# Substitutions in a nanobody directed at ribosomal protein bS6

The nanobody covers a β-sheet face of small ribosomal subunit protein bS6 from Chloroflexota, together with neighbouring loop residues. This surface combines valine, leucine and aromatic side chains with acidic and basic ones.

Target sequence: MTINPQKRRKTMLTEYEMVTLLHPRLDEEGVEQVSQWLQERIASLGGEVTKVETWGRRKLAYPIQKHLEATYILYDFKLDGSKVAELNRAMGIHEDIVRQLVVRKQDL

Starting binder sequence: DVQLQASGGGSVQAGGSLRLSCVASQNLLRFDGVGWYRQVPGSQRERVALIIFDIIRYAGSVEGRFTISRDNAKNSIYLQMNNLKPEDSAVYYCRAESDKGYWGQGTQVTVSS

Backbone model:
Amino acid sequence: MTINPQKRRKTMLTEYEMVTLLHPRLDEEGVEQVSQWLQERIASLGGEVTKVETWGRRKLAYPIQKHLEATYILYDFKLDGSKVAELNRAMGIHEDIVRQLVVRKQDL
Amino acid sequence: DVQLQASGGGSVQAGGSLRLSCVASQNLLRFDGVGWYRQVPGSQRERVALIIFDIIRYAGSVEGRFTISRDNAKNSIYLQMNNLKPEDSAVYYCRAESDKGYWGQGTQVTVSS
């Protein structure tokens, strides 16, 4: 594996924004654990988290899964676009993630 | 099978205003993200304004001049564009997004100096 690693790095990752809505039952430690789990999941898919913002518990403009509030965490990250569906699937089965939306920062 | 119909484009002098509208064929509440994008020929489509849940984000070049809103009762997304500049000339597209995204048809905005 001494072949030129620059050729492998020519594969470009796409920049994404993500908002996750976490279950209101989580306390501060629970929120951090989910955030860490998500960052590790993105890394395991070959991505890189570049910014994490915890906005805290907020009242929702409309009910989501019958919740009237959720804890918001915002992420900036890079990931191969082919892996976004797998990331969404992992979040969709996580019991503490109520909803998420992944959006490209720049669209083609 | 979601259709988005954008309208409100036109020609205006610099400093003027336009309001873009985008009507969805389905209940807009099913979409967690809605936004406006624009494209000049030969360039990538760039994001202008986005609402994700209740979070609103703008491109730096339009912040303070443009306002995105949604009216779920009318299944509509709006972009109020004030103090328009020639650099804002582009085809504007609305987009609605959940686990899958849908584009509207473009509406042309032309700003003359």

Numbering is sequential along each chain and follows no antibody scheme. Initially, binder CDR2 residues Leu50, Ile52, Phe53 and Ile55 lie against the sheet, while binder Asp32, Arg47, Asp54 and Arg57 form salt bridges with the target.

Nothing here is measured in a laboratory: structures and outcomes alike are computed predictions. Each trial makes substitutions in the best binder so far, called the reference, and is compared with it.

## Trial 1: Asp32→Glu + Phe53→Leu

The predicted binding call for Asp32→Glu + Phe53→Leu is a large loss. In the reference, CDR1 Asp32 pairs with target Arg99 and hydrogen-bonds to target Tyr62, while binder Phe53 rests against target Val19, Leu21, Ile64, Arg99 and Leu101. With a longer acid and no ring, the variant cannot be placed reliably and is discarded.

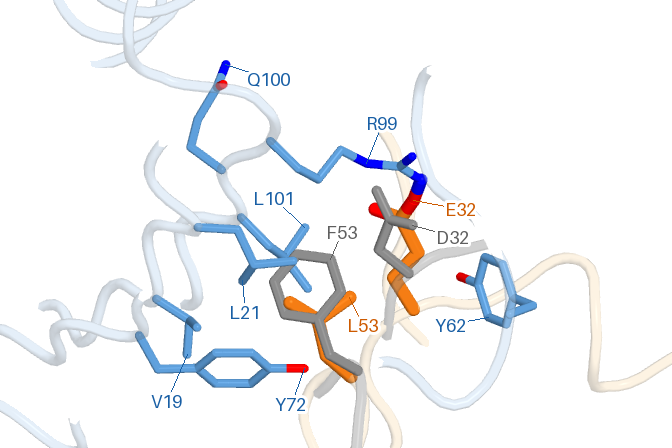
Asp32→Glu + Phe53→Leu, with old side chains gray, new ones orange and target residues, including Tyr62 and Arg99, blue. In every panel, a dashed line is a polar contact in that particular model; the text goes by what most predictions agree on, which may be fewer bonds.

## Trial 2: Leu29→Asn + Phe53→Leu

For Leu29→Asn + Phe53→Leu, the computed verdict is a large loss. CDR1 Leu29 only grazes target Tyr62, and the variant again has no dependable pose. The shared removal of the Phe53 ring is the likelier cause, although neither trial isolates it.

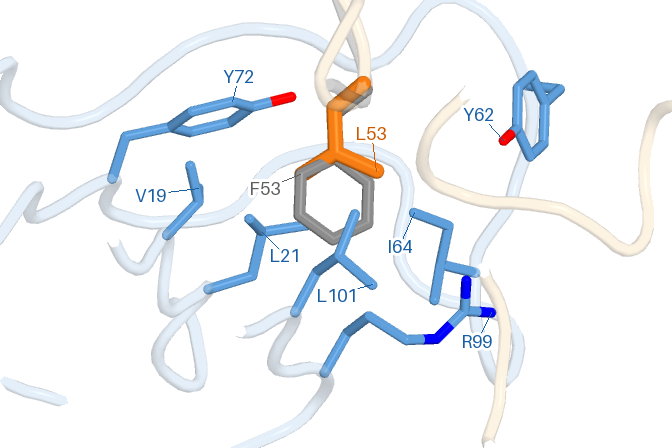
Phe53→Leu beside target Val19, Leu21 and Leu101.

## Trial 3: Ile55→Val + Asp99→Ser

Ile55→Val + Asp99→Ser appears favorable to predicted binding. Valine, one carbon smaller, keeps isoleucine's contacts with target Val19, Trp55, Tyr72 and Leu74, while CDR3 position 99 has no stable contact before or after. Binder Phe53 gains target Gln100, and binder Arg57 loses its packing against target Glu17. Valine may let CDR2 settle better, but the removed charge could also matter. The variant becomes the reference.

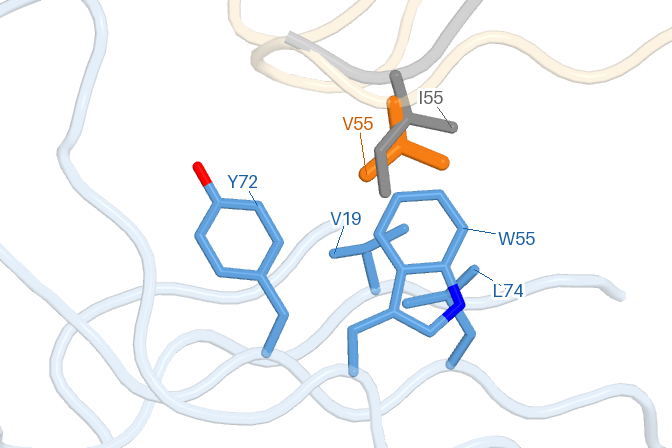
Ile55→Val among target Val19, Trp55, Tyr72 and Leu74.

## Trial 4: Phe53→Leu + Asp54→Glu

The modelled call for Phe53→Leu + Asp54→Glu is a large loss. Leucine retains most of the ring's partners and adds a backbone hydrogen bond to target Tyr72. CDR2 Asp54 pairs with target Arg58 and hydrogen-bonds to Tyr72, whereas glutamate bonds to the backbone of target Ala61. The acid's length therefore seems to matter as well as its charge.

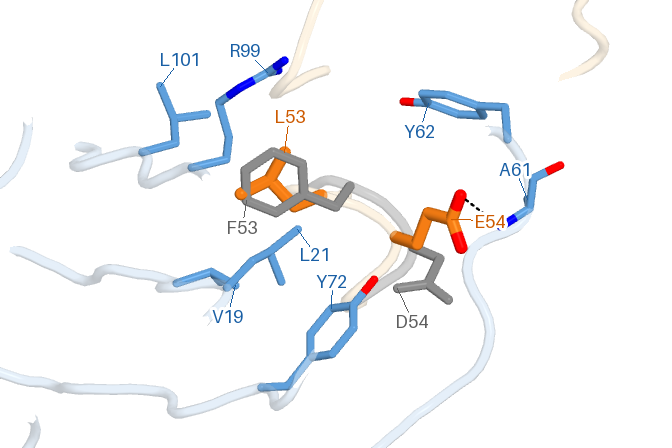
Phe53→Leu + Asp54→Glu near target Leu21, Ala61 and Tyr72.

## Trial 5: Asp32→Glu + Ile52→Pro

Asp32→Glu + Ile52→Pro receives a verdict of much weaker predicted binding. Glutamate keeps the salt bridge to target Arg99, but proline touches only target Val19, where isoleucine also reaches Leu101. Binder Asp54 loses target Arg58, suggesting that proline's constrained backbone distorts CDR2.

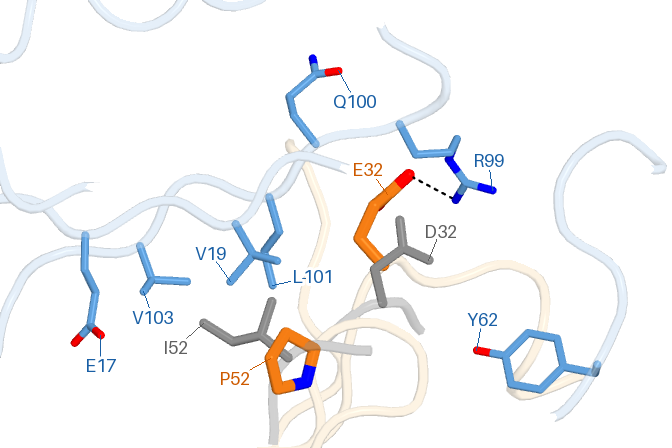
Asp32→Glu + Ile52→Pro near target Val19, Arg99 and Leu101.

## Trial 6: Phe31→Leu + Phe53→Leu

Placed in the reference, Phe31→Leu + Phe53→Leu seems strongly unfavorable to modelled binding. CDR1 position 31 gives up a marginal contact with target Tyr62, and binder position 53 retains only target Leu21. Framework hydrogen bonds to the backbone of target Arg104, Lys105 and Asp107 also disappear, so the disturbance extends beyond the substituted loops.

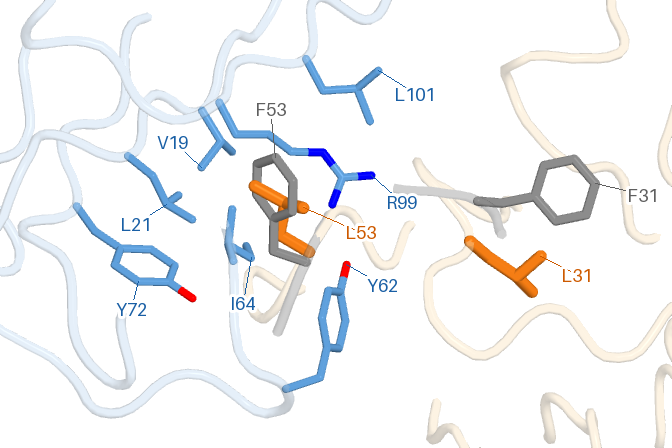
Phe31→Leu + Phe53→Leu near target Leu21 and Tyr62.

## Trial 7: Leu50→Lys + Phe53→His

The prediction for Leu50→Lys + Phe53→His is a large loss. Lysine puts a charge where leucine meets target Val103, and histidine offers the hydrophobic patch a more polar ring. Burying such groups is probably costly, though no trustworthy pose is available to confirm this.

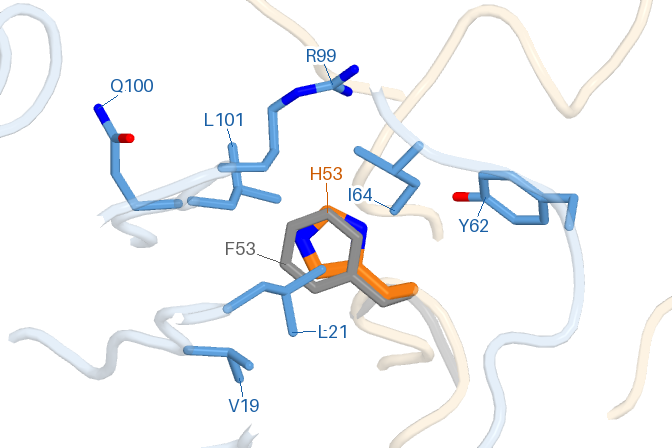
Phe53→His, overlaid on the reference pose, near target Val19, Leu21 and Leu101.

## Trial 8: Asp32→Leu + Phe53→Trp

For Asp32→Leu + Phe53→Trp, the modelled verdict is a large loss. Leucine cannot replace the salt bridge to target Arg99, and tryptophan may be too bulky for phenylalanine's site. Both explanations are inferences, since the variant's placement is uncertain.

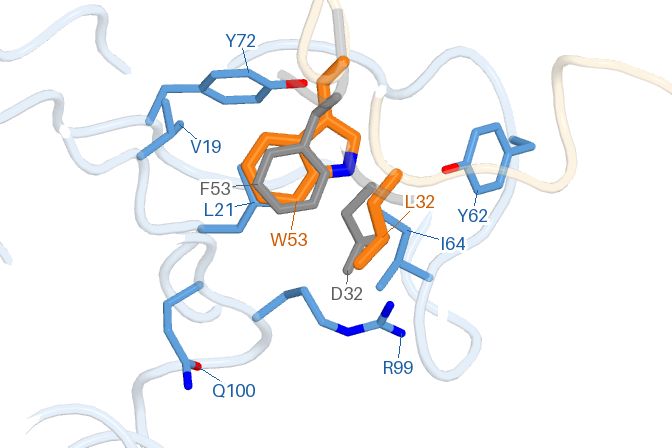
Asp32→Leu + Phe53→Trp near target Leu21, Tyr62 and Arg99.

## Trial 9: Ser98→Gly + Gly101→Ser

Ser98→Gly + Gly101→Ser seems to improve predicted binding. In CDR3, position 98 merely brushes target Leu101 and position 101 has no lasting contact, both before and after. Direct contacts thus do not explain the result, but binder Glu97 now meets target Val103, perhaps because the loop adjusts. Both substitutions are carried forward.

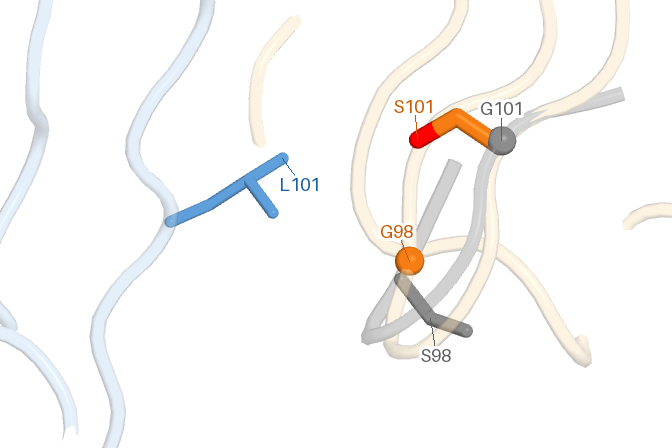
Ser98→Gly + Gly101→Ser with target Leu101.

## Trial 10: Val55→Ile + Gly98→Ser

The computed call for Val55→Ile + Gly98→Ser is a loss. Isoleucine keeps target Trp55, Tyr72 and Leu74 but here misses Val19, while serine remains marginal to target Leu101. Binder Phe53 loses target Gln100 and binder Glu97 loses target Val103, undoing contacts that accompany the earlier gains.

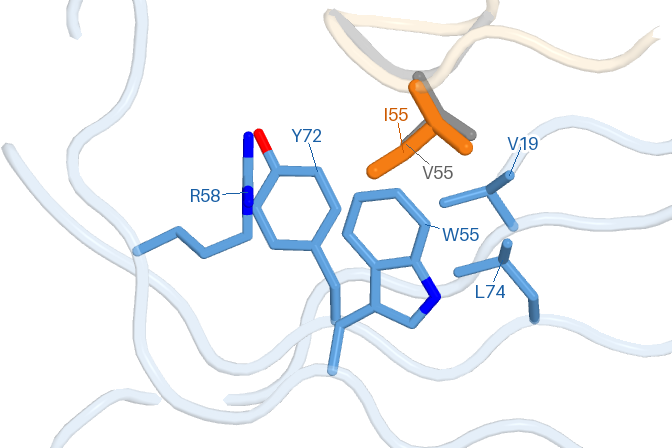
Val55→Ile among target Val19, Trp55, Tyr72 and Leu74.

## Trial 11: Arg57→Phe + Arg95→Lys

The verdict on Arg57→Phe + Arg95→Lys is a large predicted loss. CDR2 Arg57 bridges target Glu17 and Asp76, whereas phenylalanine lies against target Trp55. CDR3 position 95 switches its salt bridge from target Asp107 to Glu17. The whole binder shifts, suggesting that one or both arginines help set its orientation.

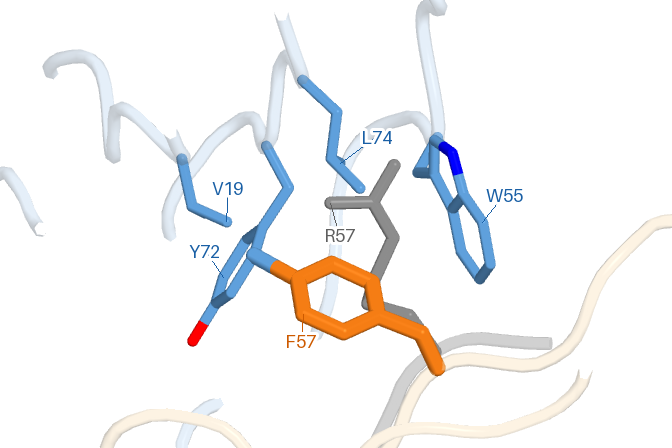
Arg57→Phe near target Trp55 and Leu74, with the old binder overlaid on the new pose.

## Trial 12: Phe53→Ala + Gly98→Gln

Phe53→Ala + Gly98→Gln appears highly unfavorable to computed binding. Alanine removes the ring that spans target Val19, Leu21 and Arg99 through Leu101, while glutamine enlarges a peripheral CDR3 residue. No reliable complex emerges, plausibly because too little nonpolar surface is buried.

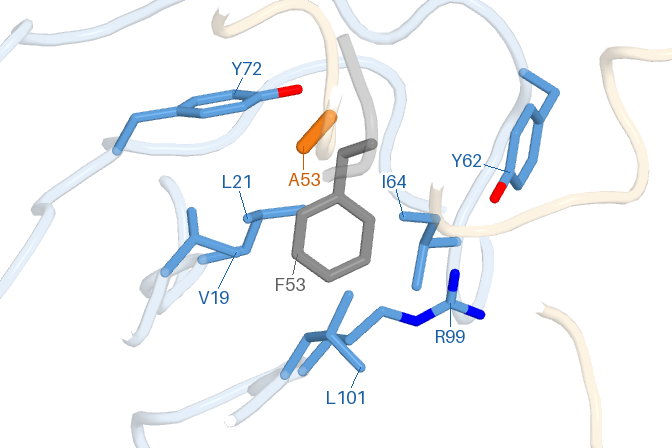
Phe53→Ala beside target Val19, Leu21 and Leu101.

## Trial 13: Phe53→Met + Gly98→Met

The predicted call for Phe53→Met + Gly98→Met is a large loss. Binder Met53 reaches the same target residues as phenylalanine, and Met98 makes no stable contact. However, binder Asp54 loses target Arg58 and binder Glu97 loses target Val103. A flexible chain may touch the same partners without supporting its neighbours as a rigid ring does.

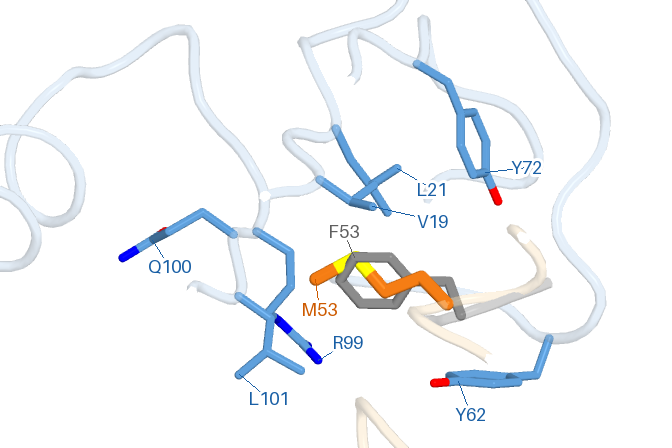
Phe53→Met beside target Val19, Leu21, Arg99 and Leu101.

## Trial 14: Phe53→Ile + Asp54→Glu

For Phe53→Ile + Asp54→Glu, the computed verdict is a large loss. The β-branched isoleucine no longer reaches target Gln100 or Leu101. Glutamate again leaves target Arg58 and Tyr72, this time for Leu60 and Ala61, consistent with a site suited to the shorter acid.

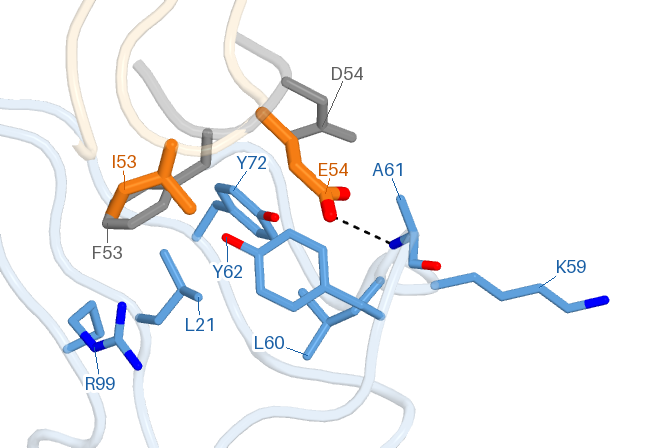
Phe53→Ile + Asp54→Glu near target Leu21, Leu60 and Ala61.

## Trial 15: Leu50→Ile + Phe53→Gly

Leu50→Ile + Phe53→Gly seems to weaken predicted binding greatly. Isoleucine alters the branching next to target Val103, while glycine removes the ring and probably loosens CDR2. The resulting pose is too uncertain to assign contacts.

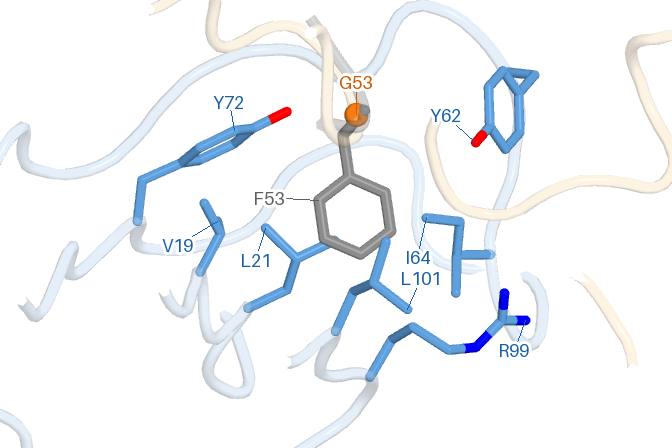
Phe53→Gly, overlaid on the reference pose, near target Val19, Leu21 and Leu101.

## Trial 16: Leu50→Met + Glu97→Asp

The modelled call for Leu50→Met + Glu97→Asp is a gain. Methionine preserves the nonpolar contact with target Val103, while the shorter CDR3 acid releases Val103 and keeps target Leu101. Binder Ile52 additionally meets target Glu17. Modest repacking may be responsible, but neither substitution can be credited alone. The variant becomes the reference.

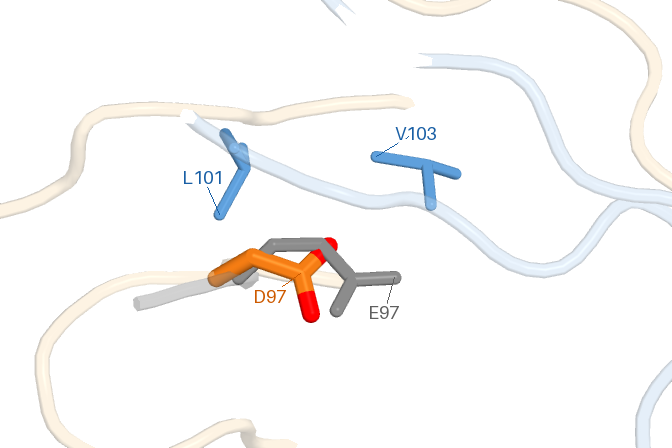
Glu97→Asp beside target Leu101 and Val103.

## Trial 17: Val55→Ile + Gly98→Ser

In the updated reference, the verdict on Val55→Ile + Gly98→Ser is a predicted loss. Isoleucine keeps target Trp55 and Tyr72 but loses Val19 and Leu74, and serine adds only a glancing contact with target Leu101. Binder Ile52 also loses target Val103. The larger residue at position 55 appears to fit less well, although serine may contribute.

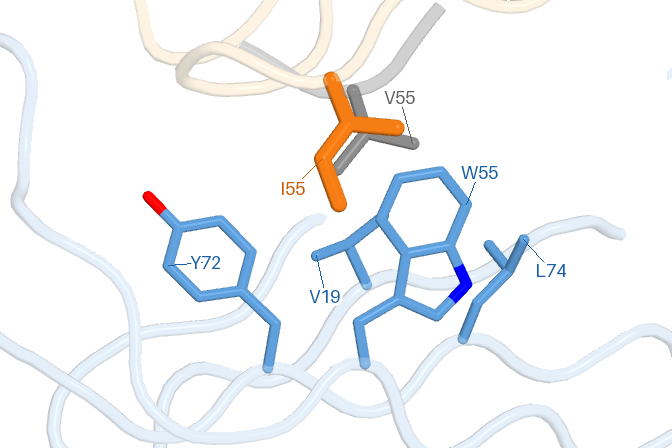
Val55→Ile among target Val19, Trp55, Tyr72 and Leu74.

## The resulting design

The best design comes from trial 16 and carries Leu50→Met + Ile55→Val + Glu97→Asp + Ser98→Gly + Asp99→Ser + Gly101→Ser. Its predicted binding is far better than that of the starting design, and its interface is modelled with confidence.

Final binder sequence: DVQLQASGGGSVQAGGSLRLSCVASQNLLRFDGVGWYRQVPGSQRERVAMIIFDVIRYAGSVEGRFTISRDNAKNSIYLQMNNLKPEDSAVYYCRADGSKSYWGQGTQVTVSS

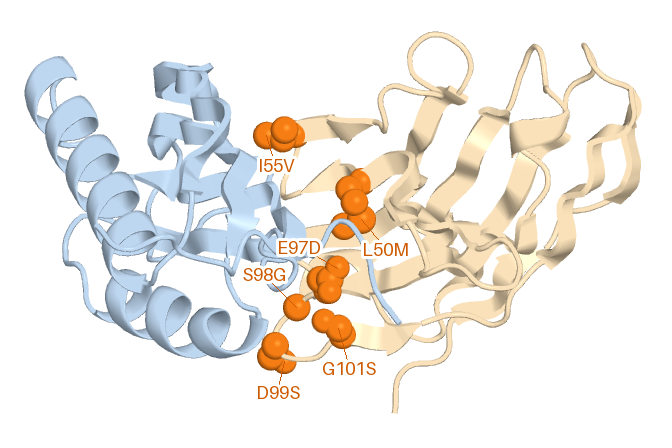
The final complex, with the target pale blue, the binder pale orange and side chains that differ from the start as orange spheres.

## What the target asks of a binder

The predictions favor a hydrophobic CDR2 laid across the sheet: Met50 on target Val103, Ile52 on target Val19, Leu101 and Val103, a compact Val55 beside target Trp55 and Tyr72, and Phe53 over target Val19, Leu21 and Leu101. Every variant lacking Phe53 fares far worse, although each carries a second substitution.

Around this core, they favor complementary charges. Binder Asp32 and Asp54 pair with target Arg99 and Arg58, respectively, binder Arg47 and Arg57 with target Glu17, Arg57 also with target Asp76, and binder Arg95 with target Asp107. Framework Tyr37, Arg45 and Arg47 hydrogen-bond to the backbone near the target's C terminus. Small residues at CDR3 positions 97 to 99 accompany the gains, possibly through indirect effects.

With the caveat that all substitutions are tested in pairs, the predictions argue against replacing the binder's Phe53, lengthening Asp54, placing proline at 52 or lysine at 50, and removing the charge at 32 or 57.